The target is ribosome-binding factor A from Buchnera aphidicola.

Target sequence: MLKNFNRAERLGHCFQKELSYILYHNIHDPRLFHKGTITNVSVSRDFKYGKVFIILWSLQNKKKISQYLKILQNASGFISFLLGKRISLRILPKLFFFHDSSFLEGEKISLILKKK

Starting nanobody, numbered sequentially rather than by an antibody scheme: EVQLVESGGGLVEAGGSLRLSCVASGLTLSSSLMAWFRQVPGQEREFVSHILRFGGFTYYADSVKGRFTISRDNAKNAMYLQMNELKPDDTAVYYCAAVLVRGVTEEGKVYTVFWGQGTQVTVSS

All structures here are computed, and each change in binding is a structure prediction model's assessment of that variant's interface, not a measurement.

Round 1 was G108L, in the binder's CDR3, where the glycine only grazed target Phe53. Predicted affinity was far lower, and the model could not place the variant on the target with confidence. The loop may need glycine's backbone freedom here, or may simply lack room for a leucine. The starting design remained the baseline.

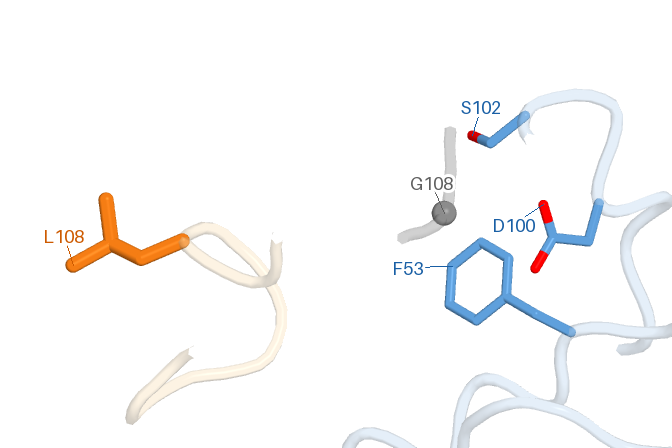
G108L laid onto the earlier design's pose near target Phe53, Asp100 and Ser102, with the old side chain gray, the new one orange and target residues blue. Throughout, dashed lines are the polar contacts of just the one model drawn; the text goes by what most predictions agree on, which may be fewer bonds.

Round 2 tried Y59F in CDR2, where the tyrosine rested against target Tyr24 and His34. The variant performed about the same in silico and was not kept. Phenylalanine held on to both partners, while elsewhere binder Val113 gained a backbone hydrogen bond to target Ser110 and binder Tyr111 stopped packing against target Asp100. The hydroxyl at position 59 seemed dispensable as long as the ring stayed.

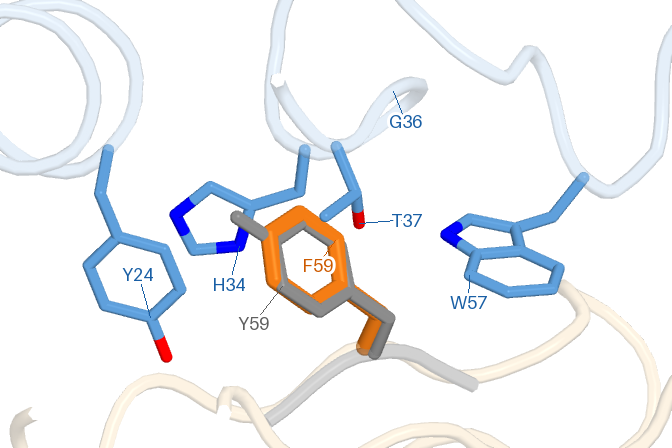
Y59F with target Tyr24, His34, Gly36, Thr37 and Trp57.

In round 3 the swap was Y111R. This CDR3 tyrosine hydrogen-bonded to target Asp100 and lay against both that residue and Ser102. Predicted affinity was higher, and the variant became the baseline. The arginine formed a salt bridge with Asp100 and a hydrogen bond to Ser102, so a positive charge probably suited this acidic, polar patch better than a neutral ring. Binder Val113 also picked up contacts with target Glu107 and Ser110, although binder Lys109 let go of target Asn40.

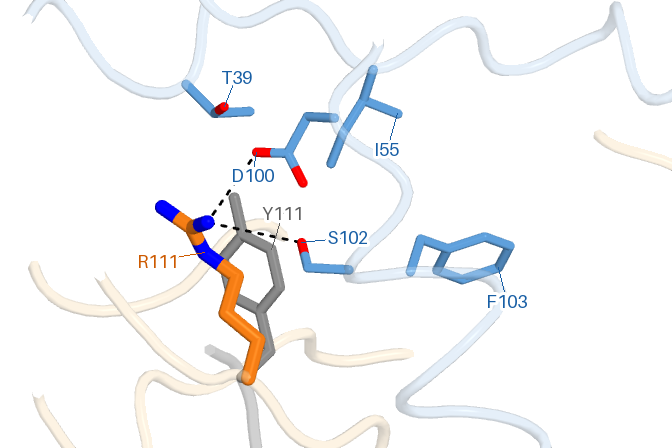
Y111R with target Thr39, Ile55, Asp100, Ser102 and Phe103.

Round 4 made F54H in CDR2, replacing a phenylalanine that leaned on Lys17 and Ser20 in a target helix. By the model, this variant was much less likely to bind. The histidine found no lasting contact, the pose shifted, and binder Arg111 lost its hydrogen bond to target Ser102. A smaller, more polar ring is presumably a poorer cover for the hydrocarbon stretch of a lysine side chain. The swap was dropped.

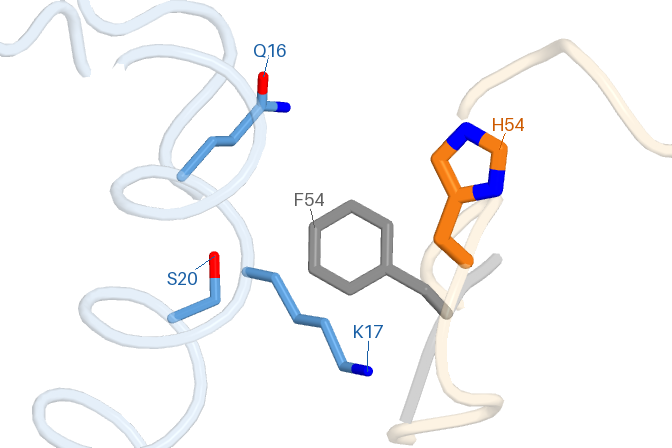
F54H with target Gln16, Lys17 and Ser20.

Round 5 combined L33A+V113L. Leu33, in CDR1, brushed target Thr39, Ile55 and Trp57, while Val113, in CDR3, sat against target Phe103, Gly106 and Glu107 and hydrogen-bonded to Ser110 through its backbone. The pair badly underperformed the baseline in silico and gave no reliable pose. Alanine may have left a gap over the target's hydrophobic surface, or leucine may have crowded the helix, but the two effects could not be separated.

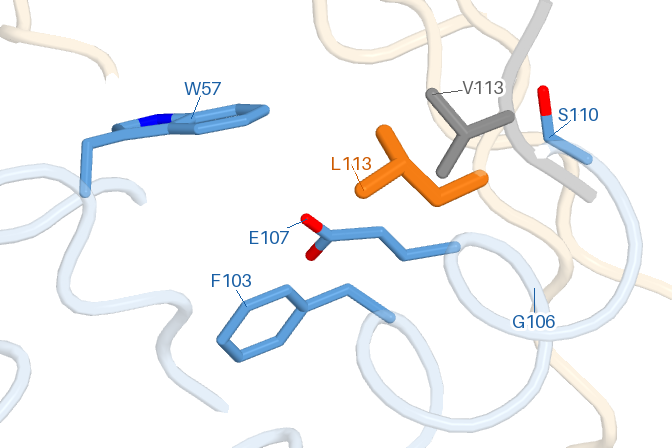
V113L with target Trp57, Phe103, Gly106, Glu107 and Ser110.

L33Q+F114T followed in round 6. Leu33 had the same light contact with target Thr39, Ile55 and Trp57, and Phe114, in CDR3, just reached target Ser110. Predicted affinity fell steeply, again without a trustworthy pose, and neither swap was kept. Both traded a hydrophobic side chain for a polar one. Together with round 5, this hinted that position 33 needs some nonpolar bulk, though losing Phe114 could equally have unsettled CDR3.

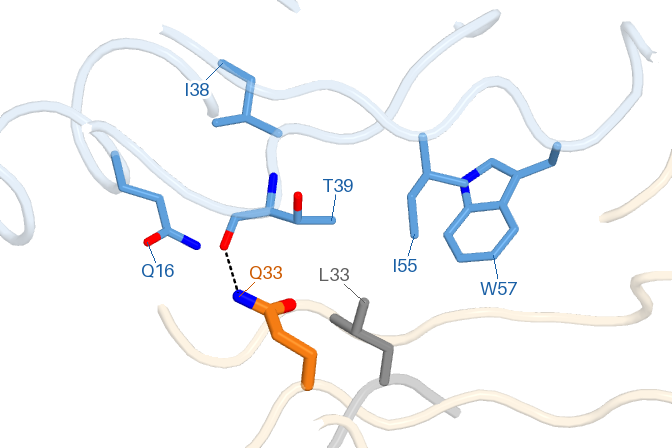
L33Q with target Gln16, Ile38, Thr39, Ile55 and Trp57.

Round 7 returned to binder Tyr59, the ring lying against target Tyr24 and His34, with Y59S. The model rated the variant far less likely to bind and could not settle on a pose, so the baseline stood. Serine keeps a hydroxyl and gives up the ring, the reverse of Y59F. Comparing the two suggests that the broad aromatic surface is what this part of the target rewards.

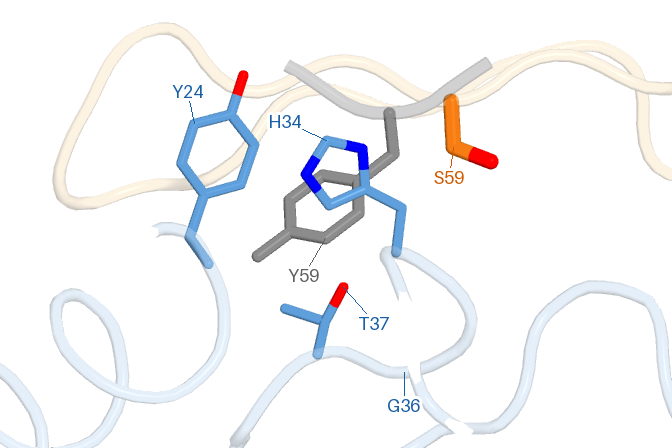
Y59S with target Tyr24, His34, Gly36 and Thr37.

Round 8 introduced V99R in CDR3, where the valine packed against target Phe103. This variant outperformed the baseline in silico and replaced it, so both Arg99 and Arg111 went forward. Arg99 kept the Phe103 contact, reached target Thr39 and Ser102, and made a salt bridge to Asp100 and a hydrogen bond to Ser102. Arginine probably fit because its long stem can lie along a ring while its charged tip reaches an acid.

The pose shifted as well. Binder Leu33 and Ala97 came onto target Phe103, while binder Arg111 gave up its hydrogen bond to target Ser102 and binder Val113 left target Gly106 and Glu107.

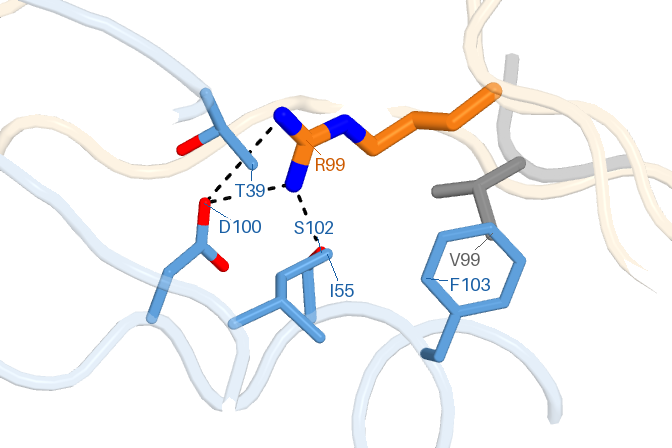
V99R with target Thr39, Ile55, Asp100, Ser102 and Phe103.

Round 9 tested E107G, at a CDR3 glutamate that only skimmed target Phe53. Predicted affinity was essentially unchanged, and the swap was not adopted. The glycine had no persistent contact with the target, which suggests that the glutamate had been contributing little.

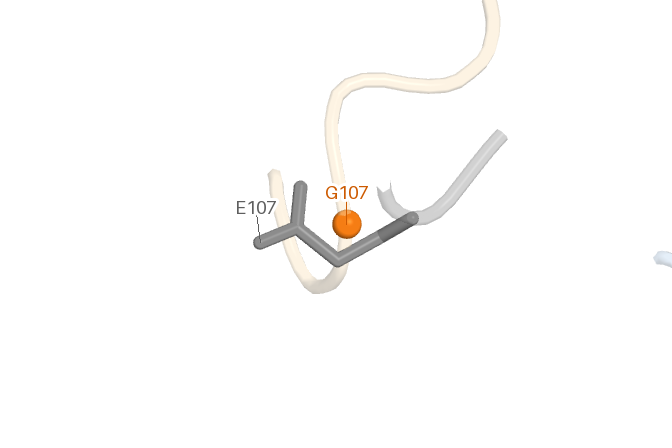
E107G, with no target residue close enough to be drawn.

Round 10 paired H50Q+Y59I, both in CDR2. His50 hydrogen-bonded to target Thr37 and packed against Thr37 and Trp57, and Tyr59 by now touched target Tyr24, His34 and Trp57. The variant underperformed in silico and was set aside. Gln50 preserved the hydrogen bond and the Trp57 contact but no longer packed against Thr37, and Ile59 retained only His34. Binder Phe54 and Phe57 also slipped off target Ser20. Removing two flat rings probably thinned the packing, in line with the earlier results at position 59, though neither swap can be blamed individually.

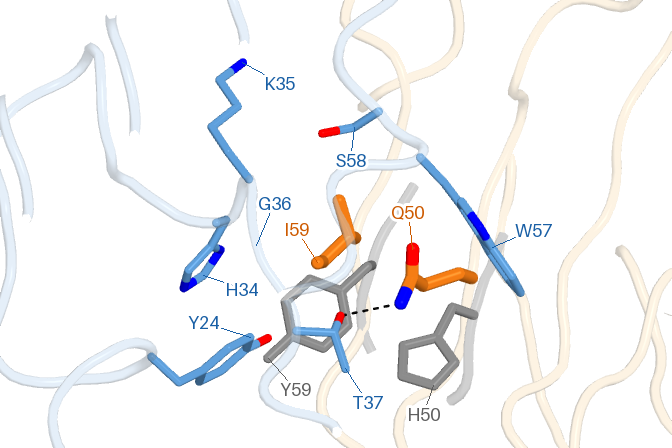
H50Q+Y59I with target Tyr24, His34, Lys35, Gly36, Thr37, Trp57 and Ser58.

The swap in round 11 was R102N, at a CDR3 arginine in glancing contact with target Asn40. By the model, binding was about as likely as before, and the baseline kept its arginine. Asparagine made the same marginal contact, so neither length nor charge appeared to matter much here.

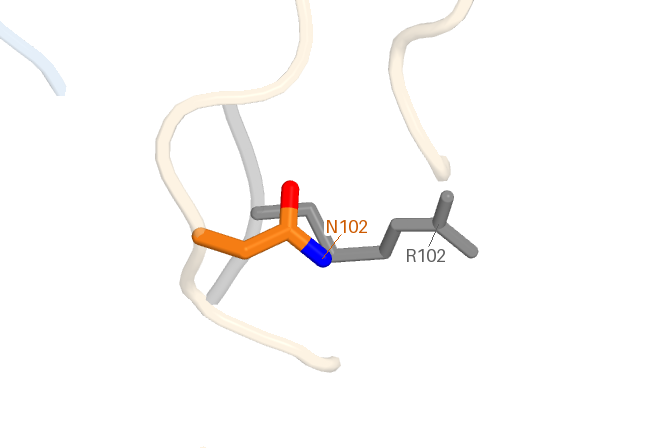
R102N, with no target residue near enough to be drawn.

Round 12 brought L33I+L52N. Leu33 now packed against target Trp57 and Phe103, whereas Leu52, in CDR2, hardly reached target Ser20 and Thr37. Predicted affinity rose, and both swaps entered the baseline. Ile33 kept the two aromatic partners and added target Thr39 and Ile55, while Asn52 stayed as peripheral as the leucine had been. A branched hydrophobic side chain may fit this surface more snugly, which would agree with the poor showing of the variants carrying alanine or glutamine at position 33. Neither swap was tested alone, however, so the gain belongs to the pair.

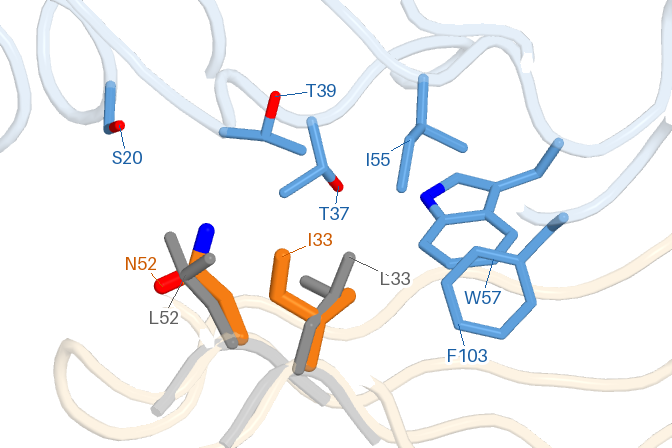
L33I+L52N with target Ser20, Thr37, Thr39, Ile55, Trp57 and Phe103.

Round 13 changed two CDR3 residues with T105G+E107G. Thr105 had no consistent target contact, and Glu107 lay at the fringe of target Phe53. The variant ran roughly level with the baseline in silico and was not kept. Neither glycine engaged the target, so these two side chains were probably doing little at the interface.

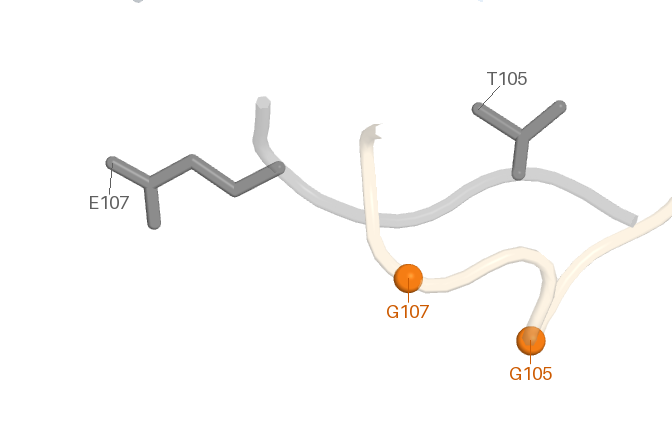
T105G+E107G with the old binder laid onto the new pose and no target residue close enough to be drawn.

In round 14, F57W enlarged a CDR2 ring that nestled against Ser20, Tyr21, Tyr24 and His25 on a target helix. Predicted affinity hardly moved, and phenylalanine stayed in the baseline. The binder's tryptophan kept all those partners and added a hydrogen bond to His25, and binder Val113 regained target Gly106. The extra contacts brought no clear benefit, perhaps because phenylalanine already covered the useful surface.

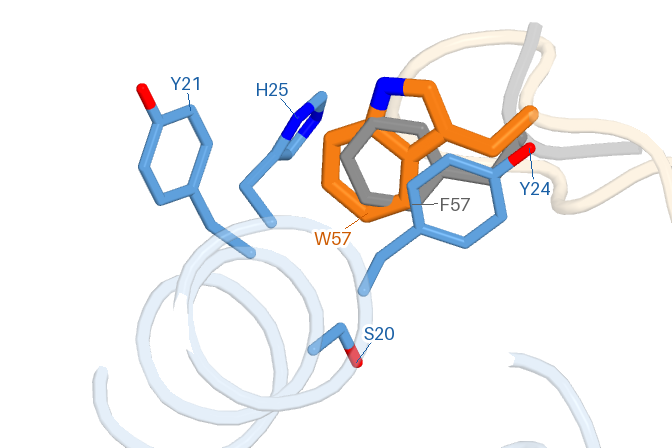
F57W with target Ser20, Tyr21, Tyr24 and His25.

Round 15 was A35L in CDR1, where the alanine's methyl group sat against target Trp57. The variant underperformed by a wide margin in silico and was discarded. The pose moved, with Leu35 contacting target Phe103 instead and binder Ile33 losing target Ile55, Trp57 and Phe103. A new hydrogen bond from binder Arg53 to target Gln16 did not compensate. Leucine was probably too large for the space beside the tryptophan and pushed the neighboring packing apart.

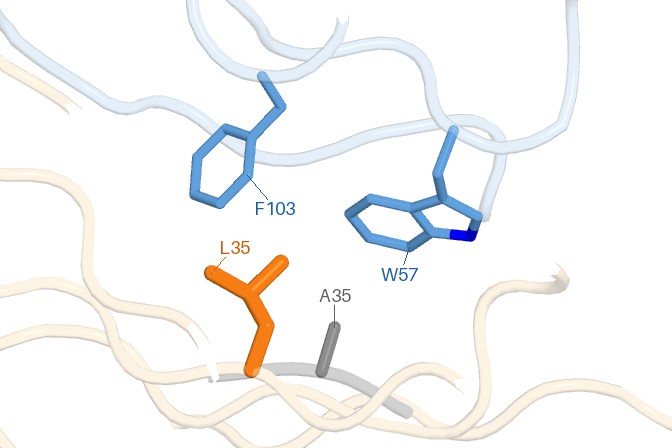
A35L with target Trp57 and Phe103.

Round 16 combined A35D+T112Q, altering the same alanine against target Trp57 and a CDR3 threonine with no stable target contact. Predicted affinity was much lower, no dependable pose emerged, and the baseline held. Aspartate is the likelier cause, since it would put a charge and extra bulk into a tight hydrophobic spot that had not accepted leucine either. A contribution from T112Q could not be excluded.

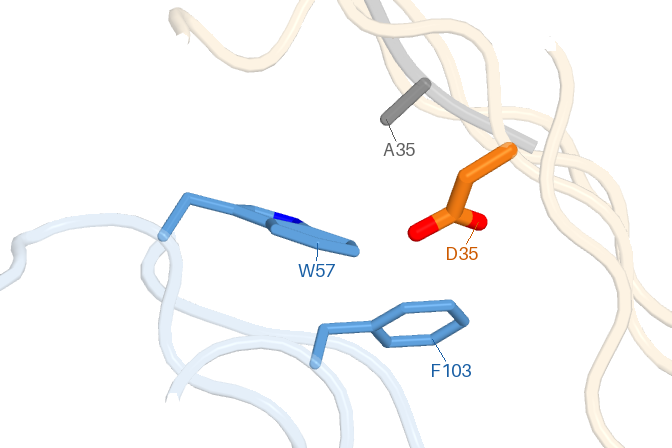
A35D with target Trp57 and Phe103.

Round 17 applied E107G by itself to the current baseline, where the binder's glutamate still only brushed target Phe53. The model found binding neither more nor less likely to any clear degree, and the swap was left out. The glycine again made no regular contact. Binder Trp115 came against target Phe103, with no evident benefit.

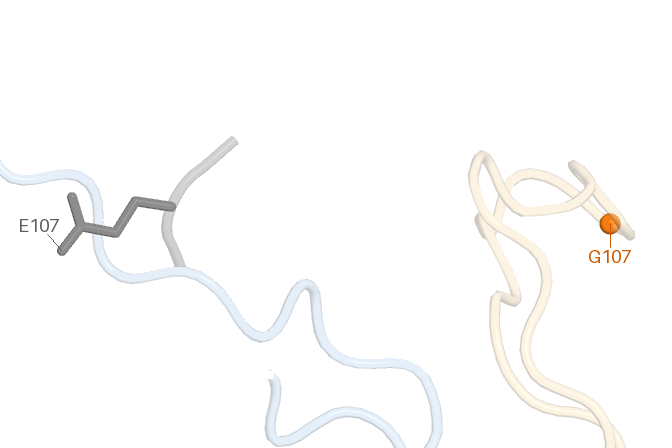
E107G with the old binder laid onto the new pose and no target residue within drawing range.

Round 18 joined F57W+G103N. Binder Phe57 lay against target Ser20, Tyr21, Tyr24 and His25, and Gly103, in CDR3, had no sustained contact. In silico the pair was on a par with the baseline, and it was not carried forward. The tryptophan kept the same partners, this time without the hydrogen bond to His25, and Asn103 stayed off the target. Binder Arg53 gained a hydrogen bond to target Gln16 and binder Trp115 touched target Phe103, but as in round 14, added contacts did not translate into higher predicted affinity.

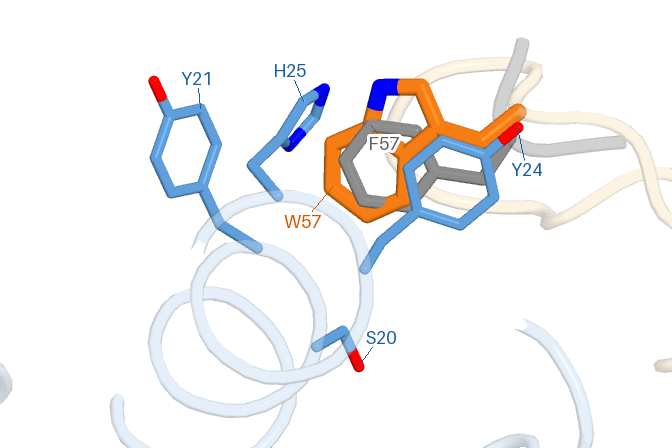
F57W with target Ser20, Tyr21, Tyr24 and His25.

The best design overall was the baseline set in round 12, carrying L33I+L52N+V99R+Y111R. Its predicted affinity was far higher than the starting nanobody's, and its interface was modelled with confidence.

Final sequence: EVQLVESGGGLVEAGGSLRLSCVASGLTLSSSIMAWFRQVPGQEREFVSHINRFGGFTYYADSVKGRFTISRDNAKNAMYLQMNELKPDDTAVYYCAARLVRGVTEEGKVRTVFWGQGTQVTVSS

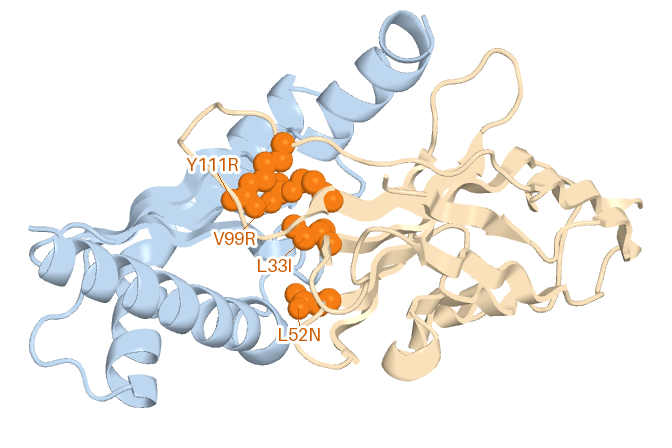
The whole final complex, with the target pale blue, the binder pale orange and the side chains that differ from the start as orange spheres.

For this target, the predictions favor a close hydrophobic fit around its Trp57 and Phe103. In the final model, binder Ile33 and framework Phe37 touched both rings, Ala35, Phe47 and His50 met Trp57, and Ala97 and Val113 met Phe103. Binder position 33 did best with a bulky aliphatic side chain and position 35 with its small alanine, while His50 also supplied a hydrogen bond to target Thr37.

They also favor aromatic rings in CDR2, with binder Phe54 against target Gln16 and Lys17, Phe57 against the helix face from Ser20 to His25, and Tyr59 against Tyr24 and His34. Tryptophan at 57 and phenylalanine at 59 were tolerated without a gain.

Near target Asp100 and Ser102, the predictions favor arginine. It helped at binder position 111 and then at 99, although Arg99 was the one holding the salt bridge in the final model. Binder positions 102, 103, 105 and 107 were forgiving of the swaps tried, even though Arg102 hydrogen-bonded to target His13 in that model.

The changes to avoid, by these predictions, are bulk at binder positions 35 and 108, histidine at 54 and loss of the ring at 59. Charge at 35 and small or polar residues at 33 also look risky, though those were only tested alongside other swaps.